Substitutions in a minibinder against 3-hexulose-6-phosphate synthase

The target was 3-hexulose-6-phosphate synthase from Clostridia.

Target sequence: MKLQLSCDLISIDRAVKLAEDILPFIDIIEMGTPFLLQNGINAVKTFKERFPTKLILADMKIMDSGYEEAKMAFEAGADIVTVLAVSSPNTIRNAIVCAKEFGKEVMADMIEVKNIIERAKFLQDLGIDYICVHTAVDNQKSENPLADLYTLKQSIENARLAVAGGIKLENIDAVICEKPDIVIVGGGLTKAPNPREIARAMKEKMENISRIGKDDEICGV

Starting binder: VPESRAARRDRLAAEAFDRVMIAALRALDDPGLAPETERDLFRIIRAAHKQRRKYMEAYKRRMQ

In silico complex, binder last:
Amino acid sequence: MKLQLSCDLISIDRAVKLAEDILPFIDIIEMGTPFLLQNGINAVKTFKERFPTKLILADMKIMDSGYEEAKMAFEAGADIVTVLAVSSPNTIRNAIVCAKEFGKEVMADMIEVKNIIERAKFLQDLGIDYICVHTAVDNQKSENPLADLYTLKQSIENARLAVAGGIKLENIDAVICEKPDIVIVGGGLTKAPNPREIARAMKEKMENISRIGKDDEICGV
Amino acid sequence: VPESRAARRDRLAAEAFDRVMIAALRALDDPGLAPETERDLFRIIRAAHKQRRKYMEAYKRRMQ
């Protein structure tokens, strides 16, 4: 199980210092969509050069020009790009082709998907690497990403699952118990008063679940 | 960490299945394909993706 830091509404300098502080406990550093809009694609290059042992994810939310936009991110040093799962099949297919040519990966963002099972099976059949369930920032009060995670874990086998949306130390146990492949944390780390202690505690909880297997101790009903 | 012979074998296998997937994905660009042919191409992509995942995970474990 991997921990992903999501950098959204944070300056480059603060994001670098945060990533340095928590580096032993994170596996993936995400350049969030607002972060890319503010800083440009060169932020990916900066973070890949600064943190060469970590996976860099560019949250491009690709919806058009799938090959060209994926190529832009991969040339900058991204290891993973995001596409919108609601995008045209041709766009998603072209992003995946680009990723395969670069030896890189594609994550589908399930935002606004109506039928998550149908779309996830379609994405799996195209060879998507990751499927991310989360609540959009504007819709967080009415959506339940854990129910979606549970549903997808029952329905697909070839894609890895990521979960995002309002995750912090206080609620992470329920998320970990569903055994996603990636847990994505934004504000729960970027706004935390003691991010190193919080990242350590999150990573320890993830490692304990993975070591125990079926989670009889921690995830007992 | 240096790439072992076993790790190299796993990486080469994953890359071979990536090439299969690229070919099948590009074949889906043809608007004249029969629905049966499209379904068979999706089955090929799914099978190749499953194998690619297996070998890439083995590779990552060896490379630590």

All structures and changes in binding described here were predicted by computation, not measured.

The first mutant was M21T+H49E. Met21, on the binder's first helix, lay against target Lys100 and Gly127. His49, on its second helix, touched target Gly127 and Asn158 and hydrogen-bonded to the Ile128 backbone. Judged against the incumbent (the best design so far, here the starting binder), the predicted effect on binding was neutral. Thr21 kept only the Lys100 contact, while Glu49 stayed on Gly127 and formed a salt bridge with Lys100 but sat near the target's acidic Asp129. Gains and losses may have cancelled, and the incumbent stayed.

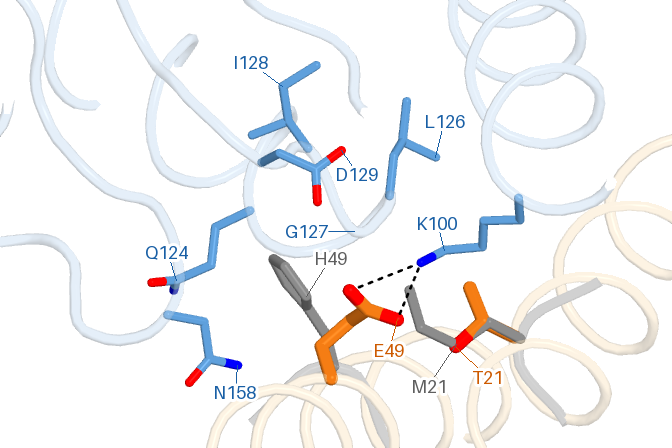
H49E and M21T near target Lys100, Gly127 and Asp129, with old side chains gray, new ones orange and target residues blue. Each close-up shows one of several predicted models, with close polar atoms joined by dashes; the description keeps to bonds found in a majority of the models.

M21E+K50T changed Met21 again, along with Lys50, which only grazed target Asn158 from the second helix. Placed in the incumbent, the pair shifted predicted binding very unfavorably. No reliable pose emerged, so there were no new contacts to read. Since threonine had been tolerated at 21, putting a charge into that packed site may have been the problem, though K50T could also have contributed.

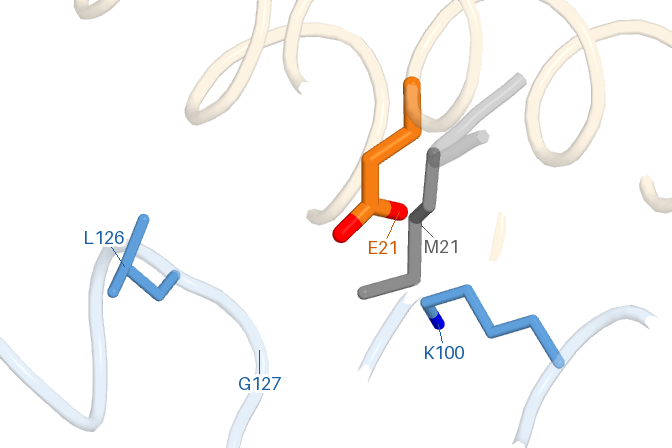
M21E with target Lys100, Leu126 and Gly127.

H49R+K50F replaced the histidine on the target's Gly127 loop and the lysine beside target Asn158. With these installed, the binder was predicted to be far inferior, and its placement became uncertain. Arginine is long and positive, so it may have fitted poorly against a backbone surface close to target Lys100. The bulky phenylalanine was another suspect.

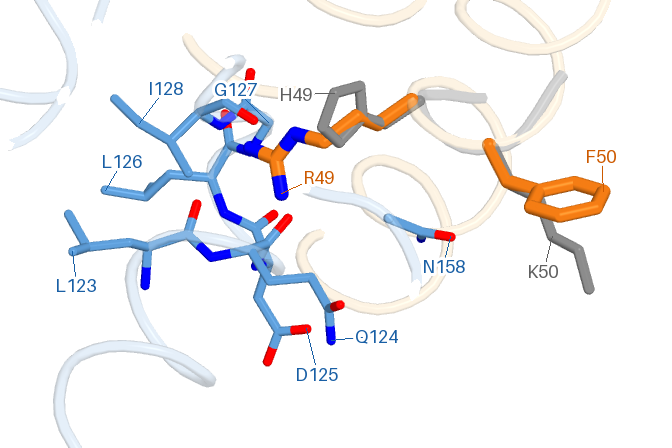
H49R and K50F laid onto the earlier pose, near target Gly127, Ile128 and Asn158.

D29L+R52L+R53H altered three charged binder residues. Asp29, on the first helix, paired with target Arg93. On the second, Arg52 formed salt bridges with target Glu105 and Asp129 despite lying near Lys100, and Arg53 rested on target Arg160 and hydrogen-bonded to the Asn158 backbone. The combination was predicted to be highly detrimental to binding, and it gave no dependable pose. Leucine cannot form salt bridges, and losing them on both helices at once was a plausible cause.

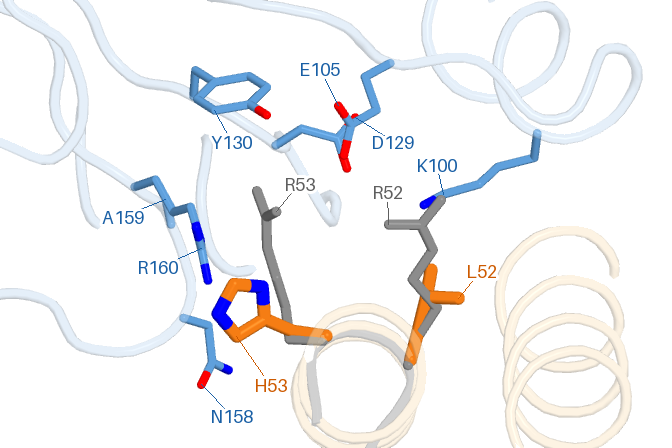
R52L and R53H laid onto the earlier pose, near target Glu105, Asp129 and Arg160.

Next came L25E+E57D. Leu25 of the first helix nestled among target Arg93, Ile96, Val97 and Leu126, and Glu57 of the second paired with target Arg160. Predicted affinity fell steeply relative to the incumbent, and the binder could not be placed with confidence. Burying a carboxylate in a largely hydrophobic patch is costly, which made L25E the likelier culprit, although the shorter Asp57 may also have fallen short of its partner.

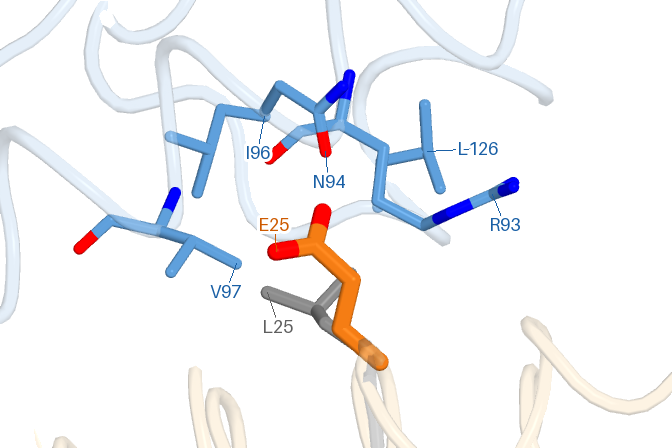
L25E laid onto the earlier pose, among target Arg93, Ile96, Val97 and Leu126.

F42I+K50E changed second-helix Phe42, which lay on target Asp125 and Leu126, and reversed the charge of Lys50 at the edge of target Asn158. Owing to these substitutions, the modelled complex strengthened, and the mutant became the incumbent. Ile42 touched only Asp125, and Glu50 still just brushed Asn158. The binder's Arg46 now packed against Asp125, while Arg52 lost its salt bridge to target Asp129. The smaller residue at 42 may have let the helix settle, or Glu50 may have offset the positive charge around it.

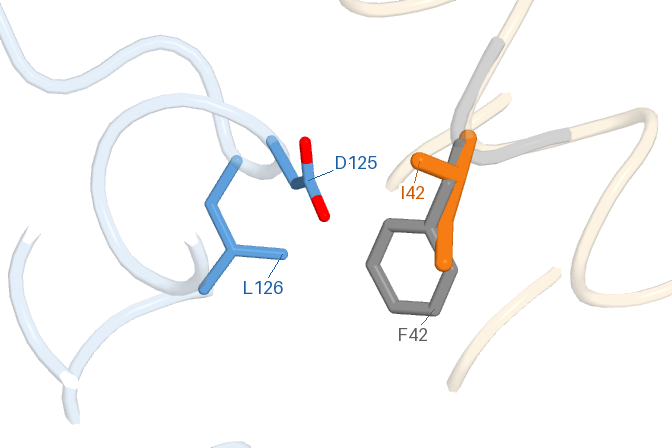
F42I with target Asp125 and Leu126.

R26G+I42H removed first-helix Arg26, the salt-bridge partner of target Glu101, and replaced the isoleucine resting on target Asp125. Against the new incumbent, the predicted effect was a large reduction in binding, with no trustworthy pose. Glycine both gives up the ion pair and tends to destabilize a helix, and the more polar histidine may have packed less well at 42.

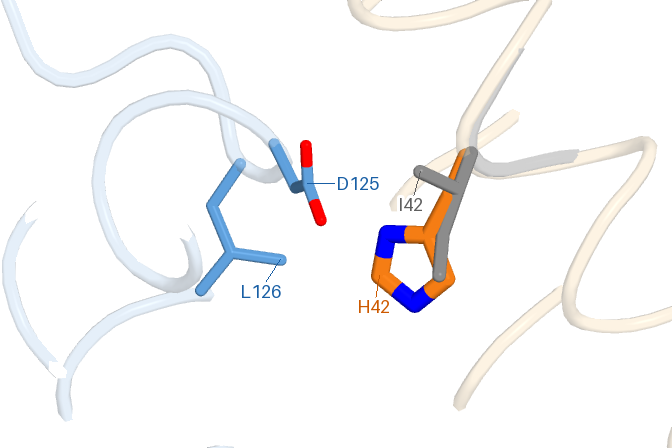
I42H laid onto the earlier pose, beside target Asp125 and Leu126.

D18A+L28I involved two first-helix residues. Asp18 packed against target Lys100 and formed a salt bridge with it, and Leu28 leaned on target Arg93. The pair left predicted binding about where it was and was not kept. Both new side chains made only glancing contact with those partners. Elsewhere, the binder's His49 gained a hydrogen bond to the target's Ile128 backbone, and Arg52 traded its salt bridge with target Glu105 for packing on Lys100. The Asp18 ion pair therefore looked dispensable.

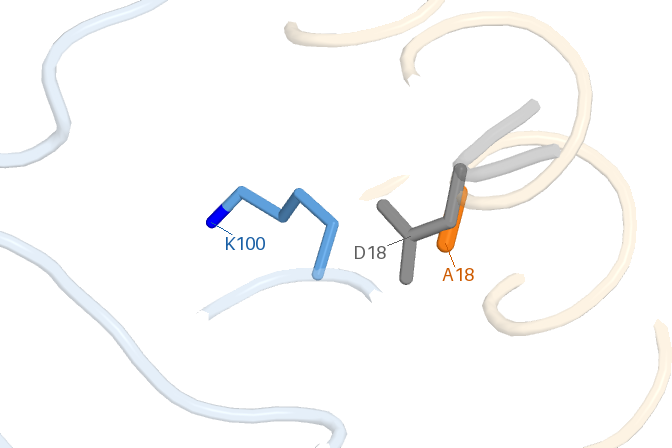
D18A beside target Lys100.

L28M+I42F changed the leucine on target Arg93 and restored phenylalanine in place of the isoleucine on target Asp125. With both installed, the binder was computed to be inferior. Met28 still touched Arg93, and Phe42 regained target Leu126, but the binder's Leu25 lost Leu126 and Arg46 lost its packing on Asp125. The ring may have displaced more useful contacts. That would fit the earlier gain with Ile42, though neither mutant changed position 42 alone.

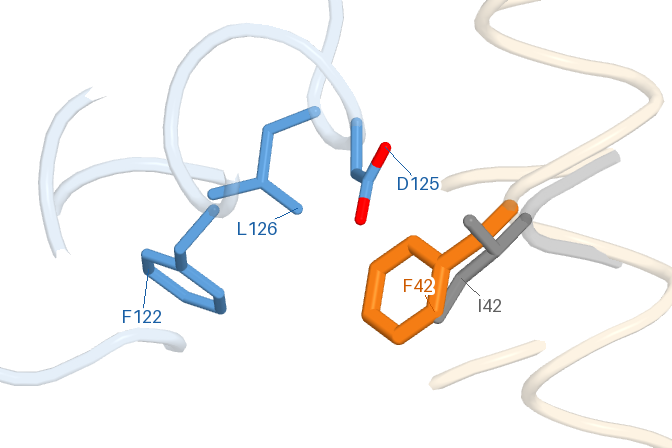
I42F with target Phe122, Asp125 and Leu126.

V1M+H49R combined a change at the binder's N-terminus, which had no steady target contact, with replacement of the histidine on target Gly127. Applied to the incumbent, it was predicted to be severely detrimental, and no convincing pose was found. Arg49 had now accompanied a large drop twice, this time with a partner outside the interface, which strongly suggested that arginine did not suit the site.

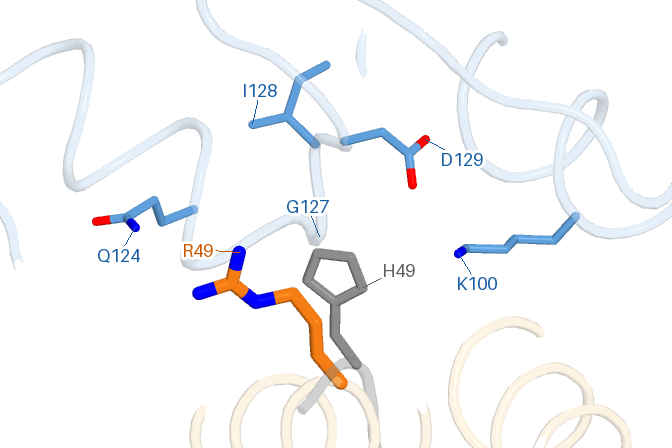
H49R near target Lys100, Gly127 and Asp129.

D29E+H49T lengthened the acid paired with target Arg93 and shortened the residue on target Gly127. Predicted affinity increased, and this mutant took over as the incumbent. Glu29 packed along Arg93, with no salt bridge in this model, and Thr49 kept the Gly127 contact. The binder's Arg46 and Glu50 gained hydrogen bonds to target Gln124 and Asn158, respectively. A compact residue at 49 may have let the second helix seat better, but the longer reach of Glu29 could also have helped.

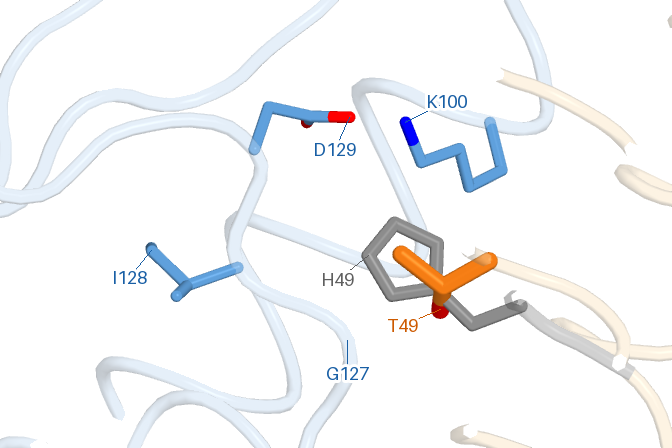
H49T near target Lys100, Gly127, Ile128 and Asp129.

F17Y+M56R changed one residue on each binder helix, neither in steady contact with the target. The modelled complex stayed about as strong as before, so the incumbent remained. Tyr17 and Arg56 found no lasting partners either, which probably explained the outcome. The two hydrogen bonds just gained disappeared, while Arg46 bonded to the target's Lys121 backbone instead.

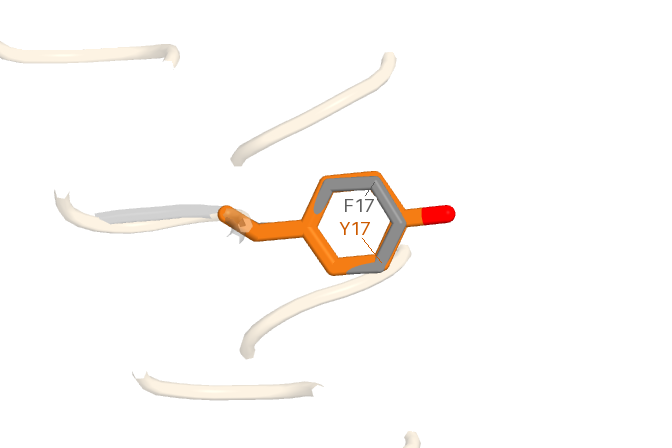
F17Y, with no target residue close enough to draw.

F17Y+K54M paired the same substitution with one at second-helix Lys54, which also lacked a steady target contact. The predicted effect on binding was neutral, and the mutant was set aside. Neither new residue engaged the target, so both positions appeared to tolerate these changes.

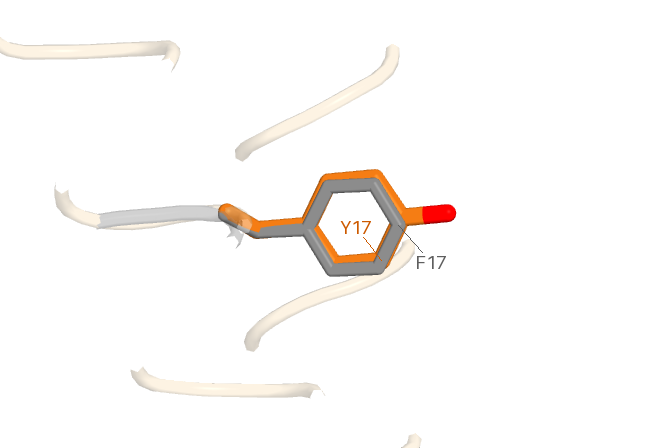
F17Y, without any target residue in drawing range.

I22Y+R52N replaced first-helix Ile22, which lay on target Lys100 and Glu101, and Arg52, which in this incumbent packed on Lys100, hydrogen-bonded to the target's Gly103 backbone and paired with Glu105. The substitutions shifted predicted binding sharply for the worse and left the pose unresolved. Asparagine has neither the reach nor the charge of arginine, and tyrosine may have been too large for the space at 22.

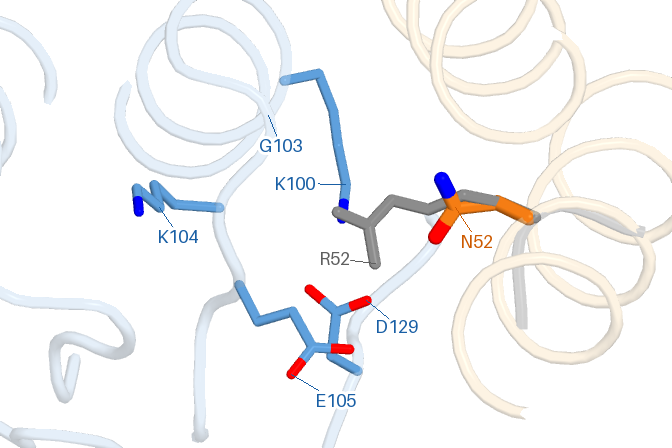
R52N laid onto the earlier pose, near target Lys100, Gly103 and Glu105.

L28Q+E29R changed Leu28, by now only skimming target Arg93 and Leu126, and Glu29, which lay along Arg93. The resulting binder was predicted to be much inferior, with no credible placement on the target. Repulsion between the new arginine and Arg93 was the simplest interpretation, although a polar residue at 28 may have added to the loss.

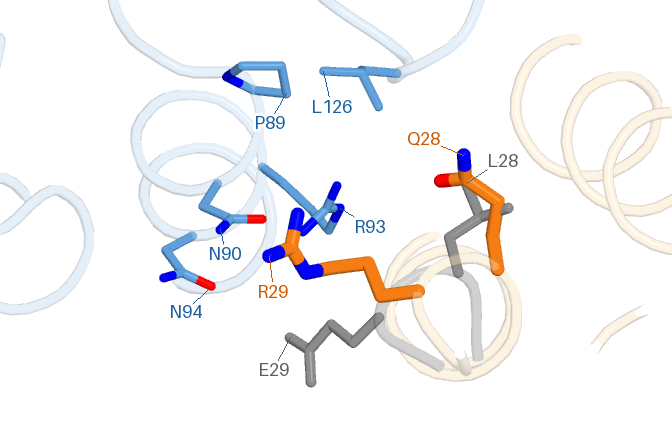
L28Q and E29R laid onto the earlier pose, near target Asn90, Arg93 and Leu126.

D18G+L28I+E29W altered Asp18, packed on target Lys100, and the same two residues beside target Arg93. The set was predicted to be very detrimental to binding, and the pose was again unreliable. Ile28 had been tolerated earlier alongside Ala18, so suspicion fell on a helix-weakening glycine at 18 and on a bulky, uncharged tryptophan at 29.

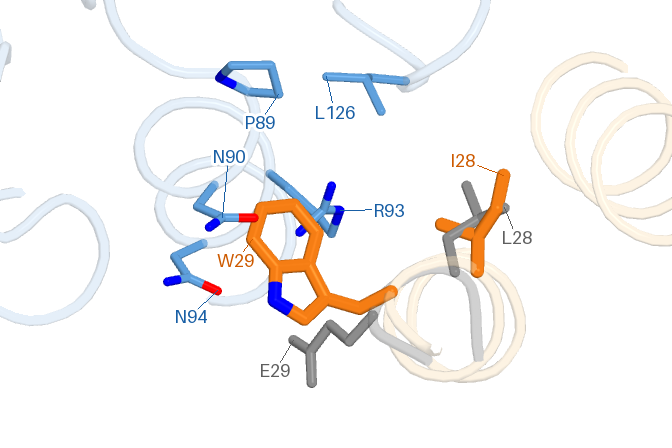
L28I and E29W laid onto the earlier pose, near target Asn90, Arg93 and Leu126.

T49E+R52K replaced the threonine on target Gly127 and the arginine spanning target Lys100, Gly103 and Glu105. Computed affinity decreased greatly against the incumbent. Glu49 formed salt bridges with target Lys100 and Arg160 but lay near the like-charged Asp129. Lys52 lost the arginine's favorable contacts and remained close to the positive Lys100. The binder's Met21, Glu29 and Arg46 also lost contacts, while Asp18 and Leu25 gained some with Lys100. Glu49 had been tolerated in the first mutant, so losing Arg52 was the likelier cause, though giving up Thr49 may have mattered too.

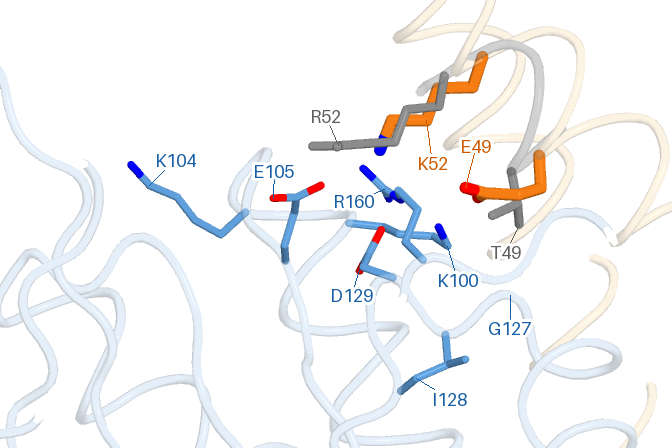
T49E and R52K near target Lys100, Glu105, Asp129 and Arg160.

E15Q+F17Y+K60D changed two first-helix residues without steady target contacts, plus Lys60, which sat late in the second helix near the target's like-charged Lys2. Owing to these substitutions, the predicted complex strengthened, and the mutant became the incumbent. Gln15 and Tyr17 stayed clear of the target, Asp60 only brushed Lys2, and the binder's Glu50 lost its hydrogen bond to target Asn158. Relief of lysine-lysine repulsion was a reasonable explanation, since F17Y had appeared in two neutral mutants, but a contribution from E15Q could not be excluded.

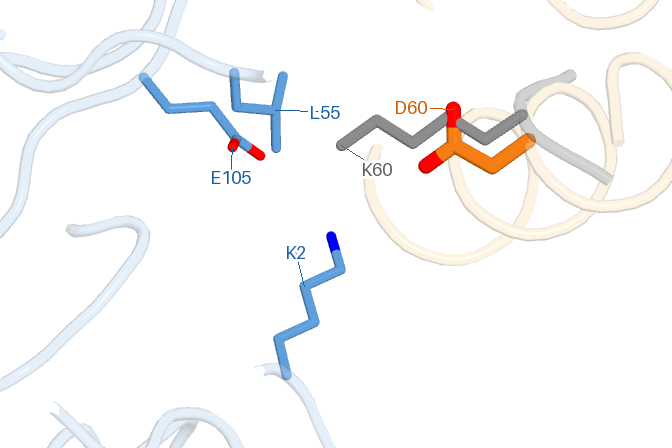
K60D near target Lys2, Leu55 and Glu105.

That mutant was the best design overall. It carried E15Q+F17Y+D29E+F42I+H49T+K50E+K60D, had a confidently modelled interface, and was predicted to bind far better than the starting binder.

Final binder: VPESRAARRDRLAAQAYDRVMIAALRALEDPGLAPETERDLIRIIRAATEQRRKYMEAYDRRMQ

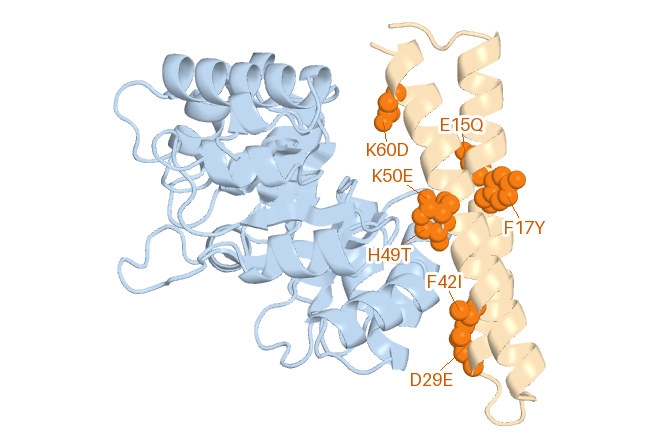
The final complex, with the target pale blue, the binder pale orange and side chains that differ from the start shown as orange spheres.

Because substitutions always came in groups, the preferences at single positions are inferences. On the binder's first helix, the predictions favored a nonpolar core: Leu25 against target Ile96, Val97 and Leu126, with Met21 and Ile22 around target Lys100. Complementary charges flanked it, with Arg26 facing target Glu101 and Glu29 facing target Arg93, both forming salt bridges in the final model.

On the second helix, they favored isoleucine at 42 against target Asp125 and compact threonine at 49 against target Gly127. Ile45, which covered target Leu126, and Arg46, which engaged target Lys121, Gln124 and Asp125, were never varied. Position 52 appeared to need arginine to reach the target's Gly103 backbone and Glu105, since every mutant that replaced it fared much worse, even with lysine. Acidic residues at 50 and 60, near target Asn158 and Lys2, both arrived with predicted gains.

The predictions argued against acids at 21 or 25, aromatic rings at 22 or 42, glycine within the first helix, arginine at 49, and a positive or hydrophobic residue at 29 opposite the target's Arg93.